# An antibody Fv against an archaeal GIY-YIG domain-containing protein

The starting design is an antibody Fv that sits across helices, loops and a strand of its target, a GIY-YIG domain-containing protein from Archaea.

Starting design: VH: QVQLQQPGTELVNPGASLKMSCKTSGYSFTKAEIHWVKQTPGQGLEWIGAILVALEFSSYSQKFKGKATLTTDTSSSTAYMQLSSLTSEDSAVYYCARTDGTGEDYWGQGTSVTVSS VL: QIVLTQSPSSLAVSVGEKVTLSCKSSQSLSDGFDDKQFLAWYQQKSGRSPKLLLHWYDTRASGVPDRFTGSGSGTDFTLTISSVKAEDLAVYYCQQDLNMRWTFGGGTKLEIK

Target: MDSNELSLLLKGISDWRPFTEYTIRRAPTRPGVYVIRMAGGRRFGRLRGESDILYIGSTEAKKGLRQRLRQYLHPGPTQWTNKRVNQLAKKYEMEVAWYPCDEAGNLEHQLLRRYLEQHDELPPLNHASRKRLKKTLVETIKVSDEGIPEGFSVNNED

The two are predicted to dock like this:
Amino acid sequence: MDSNELSLLLKGISDWRPFTEYTIRRAPTRPGVYVIRMAGGRRFGRLRGESDILYIGSTEAKKGLRQRLRQYLHPGPTQWTNKRVNQLAKKYEMEVAWYPCDEAGNLEHQLLRRYLEQHDELPPLNHASRKRLKKTLVETIKVSDEGIPEGFSVNNED
Amino acid sequence: QVQLQQPGTELVNPGASLKMSCKTSGYSFTKAEIHWVKQTPGQGLEWIGAILVALEFSSYSQKFKGKATLTTDTSSSTAYMQLSSLTSEDSAVYYCARTDGTGEDYWGQGTSVTVSS
Amino acid sequence: QIVLTQSPSSLAVSVGEKVTLSCKSSQSLSDGFDDKQFLAWYQQKSGRSPKLLLHWYDTRASGVPDRFTGSGSGTDFTLTISSVKAEDLAVYYCQQDLNMRWTFGGGTKLEIK
């Protein structure tokens, strides 16, 4: 799943904008999902296929997308993922898009599940903060894996 | 060409549940965004909810939470809406609709539901 | 929740007249950056399903005649029919489609004298 497919799946997703203070000040104060990508059509290899998506996240807090996204620009001392995103935003051209919605955590999990099914791994920056999501995705794979080992393996089909 | 086919008429008893279908054809069902709309005869259109098929994600109008349940069957390219605990206030025409987000949309012909007293 | 208010509730006009229909939103339908405004207009003839006329407030759907035009900004939107034809007898609904959620206005019934 890359940003083009994501836009087809979430037809009301915002335009992709530079990941900057200017953009984030204009983000909604509503719950929703947000996605961070490499700008300029830049793609990178995955275990399977390619993508430009660096991170998929959500917030259900009342202060919403604007407050959550500001935390990446102003990371706290113990917010390791926020710090990594902030550092990458200073080095590379990154873009953000958002999708305000209710039940944003569920939508985030479904997007991450689809990404995992297509690429055999999560987006690069999703690694450390998704213990609950990893469990759900592992359980989903087990149910759909007609004899494939826990975790997954497409090679067992050959 | 995308087509959405709905049953024409459903007669149901009060207190029952009804599961109505919206069979799609023509284009990829797995990437579909399917919306459901209620119309009371001679009145306006009321959004019930929508389902993103590929993501297995549903969103509902507050009024219809607990009343309507949206599901899909990808093997038959069919979307479903179940209405629970039917009353005379549920008598209406129910449309399914698919949007492509770029200026095309596709509507079923509607299912006329009558809840007999 | 976004509320759409349409006016008038009904009107009757002669063939060839210009018609202007109003839709007011309780919230801005802009995405906050650019000129996208997430309002659509639908036409519904008696006994038929709704038909999309305009999306993004002013963009005609495929096959819609150029006598149908949309205008507006932020919260105030207008559908104009430059020269009404008999076939334009219908109820017209505005609709917002922000982020998978839809809201419809109450509709305007257009009658031909």

Every structure and binding effect here is computed, not measured. Numbering is sequential along each chain.

Heavy Leu55 rests against target Leu9, Gln110, Leu111 and Arg114, and heavy Phe57 against target Glu103, Asn106 and Leu107. Light Phe33 covers target Arg17, Thr23, Arg26 and Trp98. Salt bridges include light Lys36 to target Asp15 and light Arg101 to target Asp102.

## The heavy-chain loops

Problem: What do heavy K31Y in CDR-H1 and G101P in CDR-H3 do to the starting design?

Solution: Predicted affinity increases, making this variant the running best. Tyr31 keeps the backbone hydrogen bond to target Lys11, adds a hydrogen bond to target Glu5, and lies against target Glu5, Leu8 and Leu9. Its ring and hydroxyl plausibly suit this partly hydrophobic, partly acidic helix. Pro101 presses on target Lys11, which glycine only grazed, so either mutation could contribute.

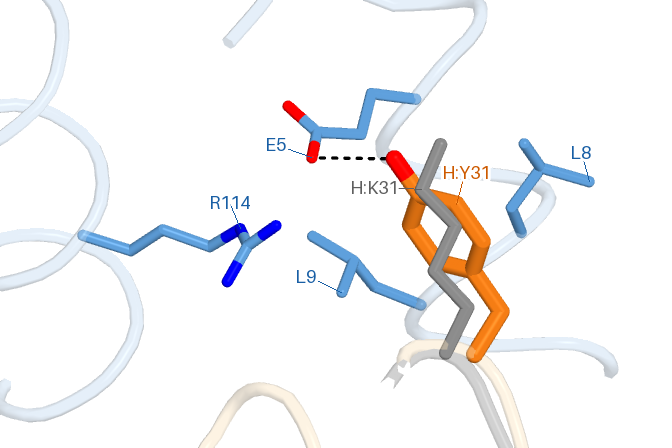
Heavy K31Y, with the old side chain gray, the new one orange, and target Glu5, Leu8, Leu9 and Arg114 blue. Each close-up shows one of several predicted models, with close polar atoms joined by dashes; some don't hold up in repeat predictions, and the text doesn't count them.

Problem: How do heavy L55I and S58I, both in CDR-H2, fare?

Solution: The variant scores below the running best and is dropped. Ile55 keeps leucine's packing partners and adds a backbone hydrogen bond to target Arg113, while heavy position 58 remains peripheral. The contacts do not explain the decline, though β-branched side chains may fit this loop less well.

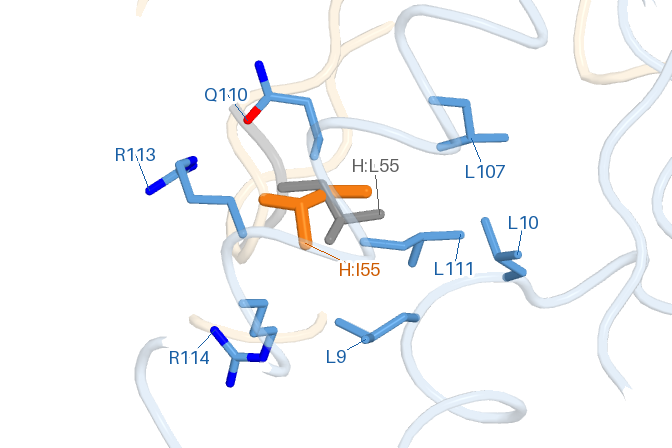
Heavy L55I among target Leu9, Gln110, Leu111, Arg113 and Arg114.

Problem: What follows from heavy T99L and D100E in CDR-H3?

Solution: The modelled interaction gets stronger, and both are kept. Leu99 packs against target Lys11, which threonine hardly reached, and heavy Glu33 joins it. Glu100, like the aspartate before it, only brushes that lysine. Covering the lysine's hydrocarbon stem may help, as may a longer acid near its charge.

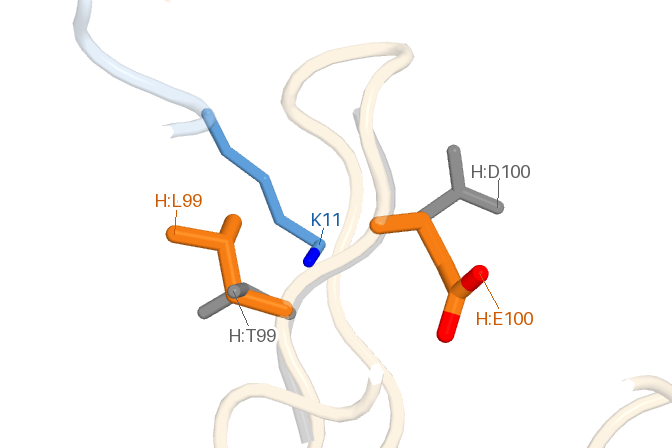
Heavy T99L and D100E beside target Lys11.

Problem: What is the effect of heavy Y31D with L55P?

Solution: Predicted affinity decreases sharply, and neither is kept. No reliable pose emerges. Aspartate would probably forfeit the ring's packing and face acidic target Glu5, while proline could distort CDR-H2 where leucine met target Leu9 and Leu111.

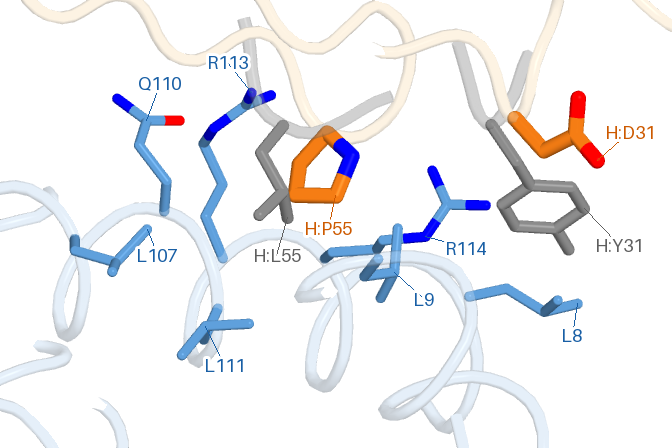
Heavy Y31D and L55P laid onto the earlier pose, near target Leu8, Leu9, Leu111 and Arg114.

## Both chains across the helices and strand

Problem: How does heavy Y31L combine with light F33H and L98V?

Solution: Together they are predicted to be harmful and are discarded. Heavy Leu31 retains target Leu8 and Lys11 but loses Glu5 and Leu9. Light His33 trades target Arg26 for Ser14, and the shorter light Val98 largely lets go of target Arg30. Reduced packing at any of these sites could be responsible.

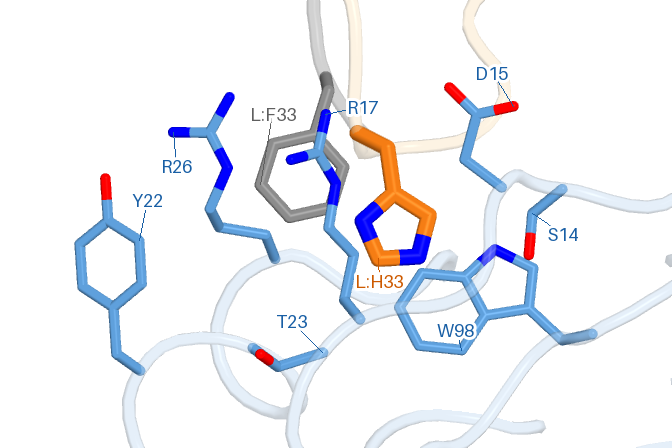
Light F33H near target Ser14, Arg17, Arg26 and Trp98.

Problem: What happens with heavy L55W and S59D plus light F38L?

Solution: This variant scores far below the running best, which stands. It cannot be placed with confidence. Tryptophan may be too bulky for leucine's site between the target helices, and Asp59 may repel target Glu103. Light Phe38 had only skimmed target Gly12.

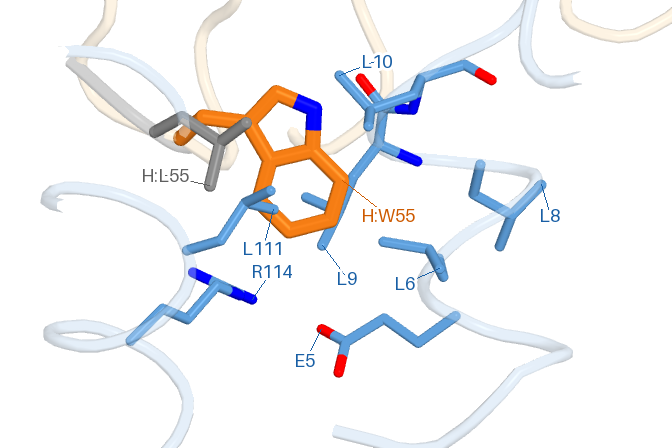
Heavy L55W laid onto the earlier pose, near target Leu9, Leu10, Leu111 and Arg114.

Problem: Where do heavy S59Q and E100S leave the design?

Solution: The modelled interaction gets much weaker, so both are dropped. Gln59 gains packing and a hydrogen bond to the backbone of target Asp102, while Ser100 stays at the fringe of target Lys11. Elsewhere, heavy Glu33 loses its packing on that lysine, and light-chain hydrogen bonds to target Arg30 and Trp98 disappear. Removing the acid near the lysine is one possible cause.

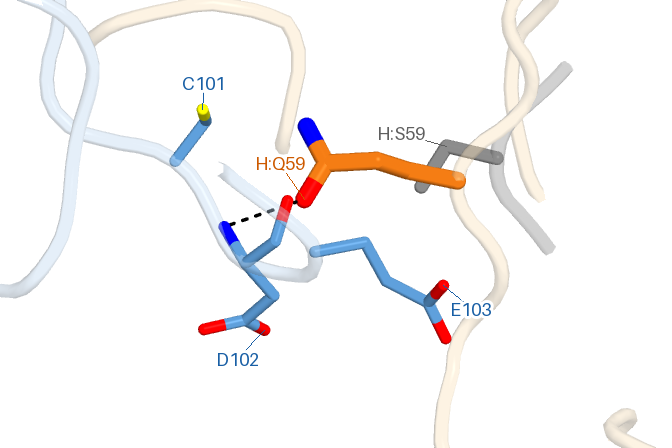
Heavy S59Q beside target Cys101, Asp102 and Glu103.

Problem: What if heavy Y31K and E100D restore two starting residues?

Solution: Predicted affinity decreases greatly, and the running best is unchanged. No dependable pose is found. Losing tyrosine's hold on target Glu5, Leu8 and Leu9 probably matters, but does not explain why the starting design has a defined pose with these same residues.

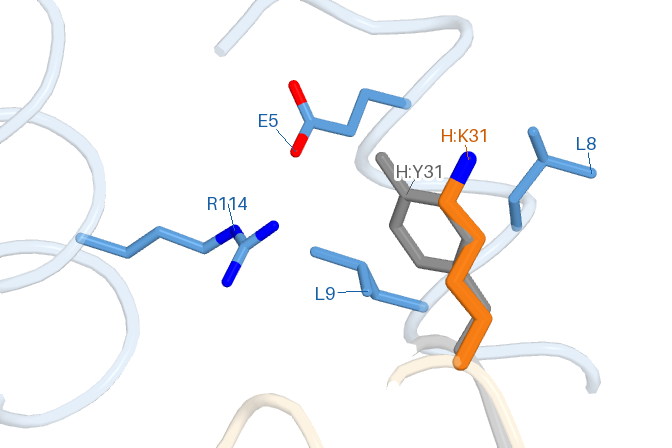
Heavy Y31K with target Glu5, Leu8, Leu9 and Arg114.

Problem: How do heavy A54S and light G32W fare?

Solution: The pair scores below the running best and is set aside. Trp32 reaches target Pro28, Trp98 and Pro100, where glycine offered almost no contact. However, two backbone hydrogen bonds vanish, from heavy position 54 to target Arg114 and from light Asp31 to target Trp98. The added bulk may cost the loop its preferred shape.

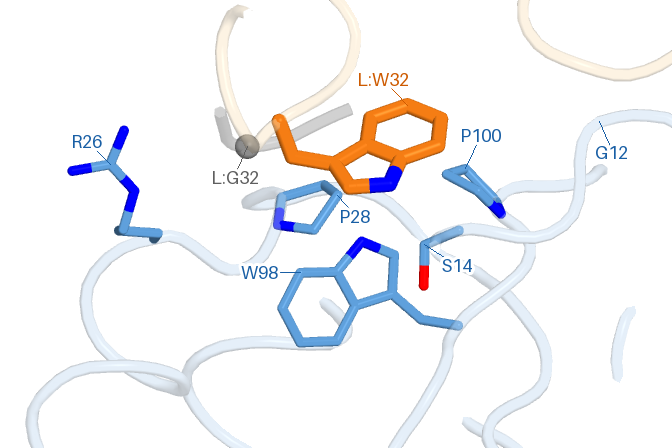
Light G32W near target Arg26, Pro28, Trp98 and Pro100.

## The light-chain loops

Problem: What comes of light Q37N, D58N and D97N, one in each CDR?

Solution: They are predicted to be helpful, and all three join the running best. None touches the target steadily, before or after. Heavy Phe57 gains target Cys101 and light Phe33 regains target Thr23, while light Asp31 loses its backbone bond to target Trp98. Any benefit seems indirect, perhaps from removing two negative charges or adjusting the loops.

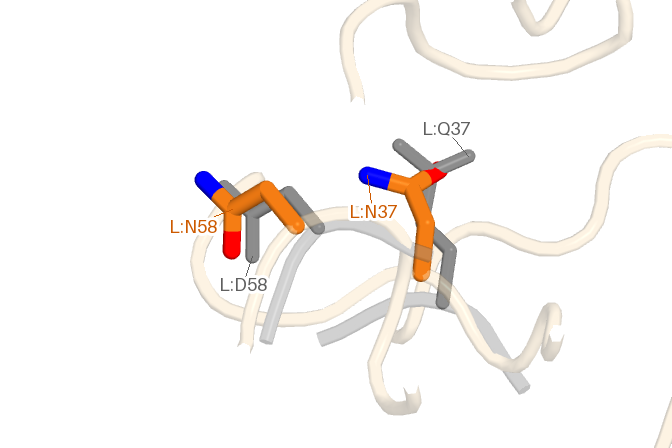
Light Q37N and D58N, with no target residue close enough to draw.

## CDR-H2, CDR-H3 and their neighbours

Problem: What do heavy F57Y and L99Y do alongside light F33I?

Solution: The modelled interaction gets weaker, and none is retained. Tyr57 keeps target Asn106 and Leu107 but loses Cys101 and Glu103, and Ile33 loses target Thr23. Tyr99 still lies against target Lys11, which gains a salt bridge from heavy Glu100. That gain apparently cannot replace the packing of the two phenylalanines.

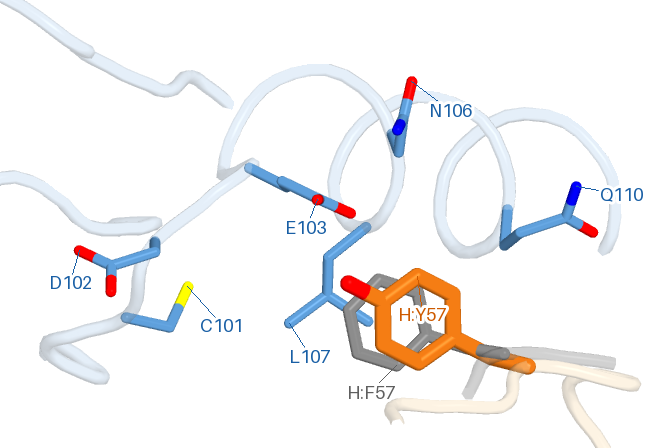
Heavy F57Y among target Cys101, Glu103, Asn106 and Leu107.

Problem: How does heavy F57L perform with L99T?

Solution: The variant scores far below the running best and is dropped. Its pose is uncertain. Leucine probably cannot span target Cys101, Glu103, Asn106 and Leu107 as the flat ring did, and threonine would cover less of target Lys11.

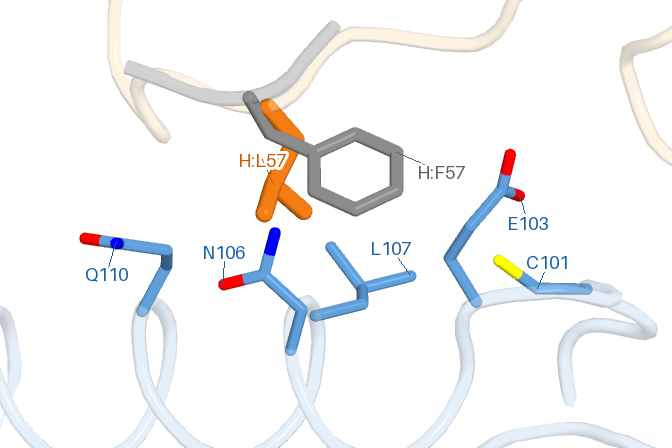
Heavy F57L laid onto the earlier pose, near target Cys101, Glu103, Asn106 and Leu107.

Problem: What about heavy L99T with P101G?

Solution: The pair is predicted to be harmless, scoring about level, and the running best stays. Both positions loosen on target Lys11, and proline's contact with target Leu8 goes, while heavy Phe57 and light Asn99 gain contacts. This suggests, without isolating them, that F57L drives the preceding loss and that K31Y and D100E matter more than their original partners.

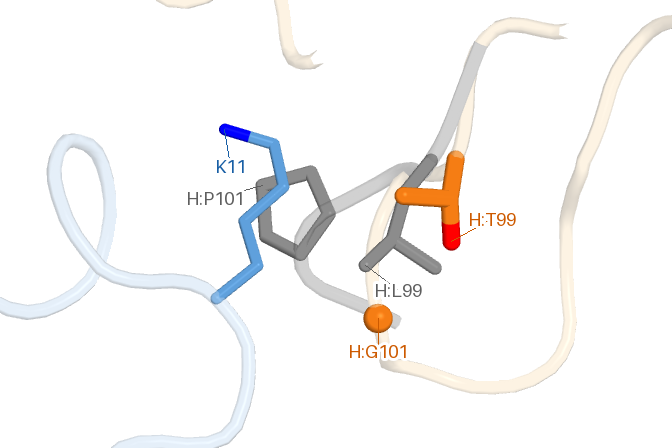
Heavy L99T and P101G beside target Lys11, with the old binder laid onto the new pose.

## CDR-H1 and the interface rim

Problem: What results from heavy Y31D and A32E with light G32L?

Solution: Predicted affinity decreases steeply, and the variant is discarded. The antibody adopts a different pose, with neither new acid in steady contact and light Leu32 against target Phe44. Losing the tyrosine and bringing negative charge toward target Glu5 plausibly disfavors the earlier placement.

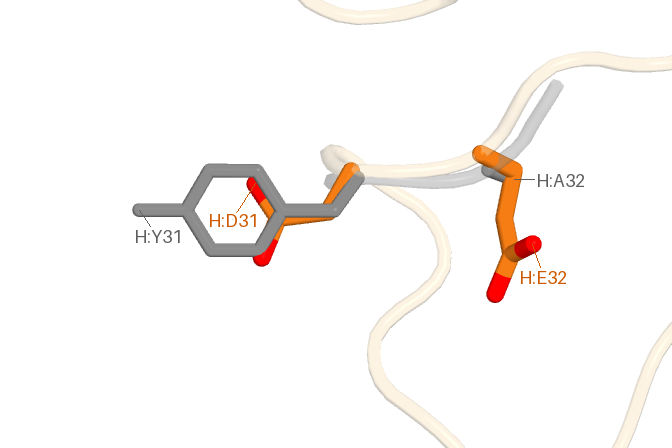
Heavy Y31D and A32E, with the old binder laid onto the new pose and no target residue close enough to draw.

Problem: What is the effect of heavy A54V and light L98T?

Solution: Predicted affinity is essentially unchanged, so neither is adopted. Val54 leans on target Arg114, which alanine only grazed, and Thr98 replaces leucine's packing on target Arg30 with a hydrogen bond. Arginine offers both a nonpolar stem and a polar tip, which may explain this tolerance.

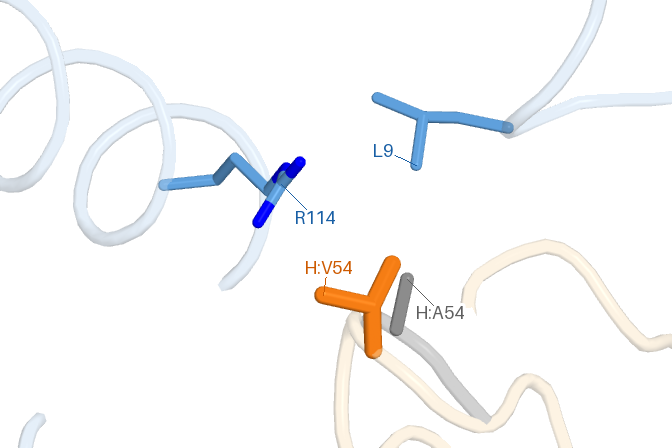
Heavy A54V beside target Leu9 and Arg114.

## The whole interface

The best design scores far above the start. It carries heavy K31Y, T99L, D100E and G101P with light Q37N, D58N and D97N, and its interface is confidently predicted.

Final design: VH: QVQLQQPGTELVNPGASLKMSCKTSGYSFTYAEIHWVKQTPGQGLEWIGAILVALEFSSYSQKFKGKATLTTDTSSSTAYMQLSSLTSEDSAVYYCARLEPTGEDYWGQGTSVTVSS VL: QIVLTQSPSSLAVSVGEKVTLSCKSSQSLSDGFDDKNFLAWYQQKSGRSPKLLLHWYNTRASGVPDRFTGSGSGTDFTLTISSVKAEDLAVYYCQQNLNMRWTFGGGTKLEIK

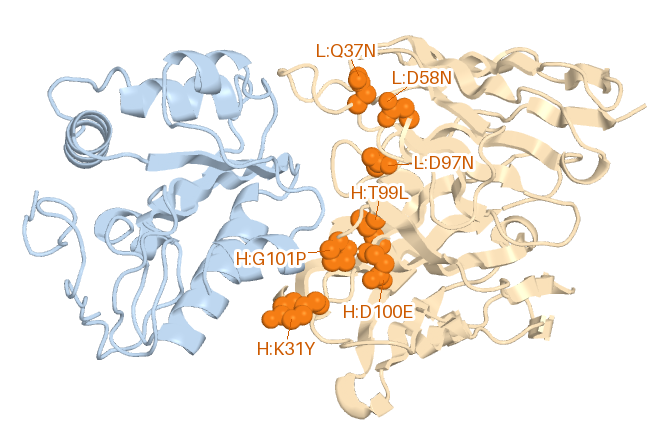
The final complex, with the target pale blue, the binder pale orange and side chains that differ from the start as orange spheres.

The predictions favor three heavy-chain anchors: tyrosine at 31 for target Glu5, Leu8 and Leu9, leucine at 55 between the helices, and phenylalanine at 57 beside target Leu107. They also favor phenylalanine at light 33 over target Arg17 and Trp98, glutamate at heavy 100 near target Lys11, and neutral asparagines at light 37, 58 and 97. Light Asp35, Lys36 and Arg101 supply complementary charges. Heavy 54, 99 and 101 and light 98 appear more forgiving.

The predictions disfavor acids at heavy 31, β-branching, proline or great bulk at heavy 55, large residues at light 32, and replacing either interface phenylalanine. Because the mutations come in groups, each single-position preference remains an inference.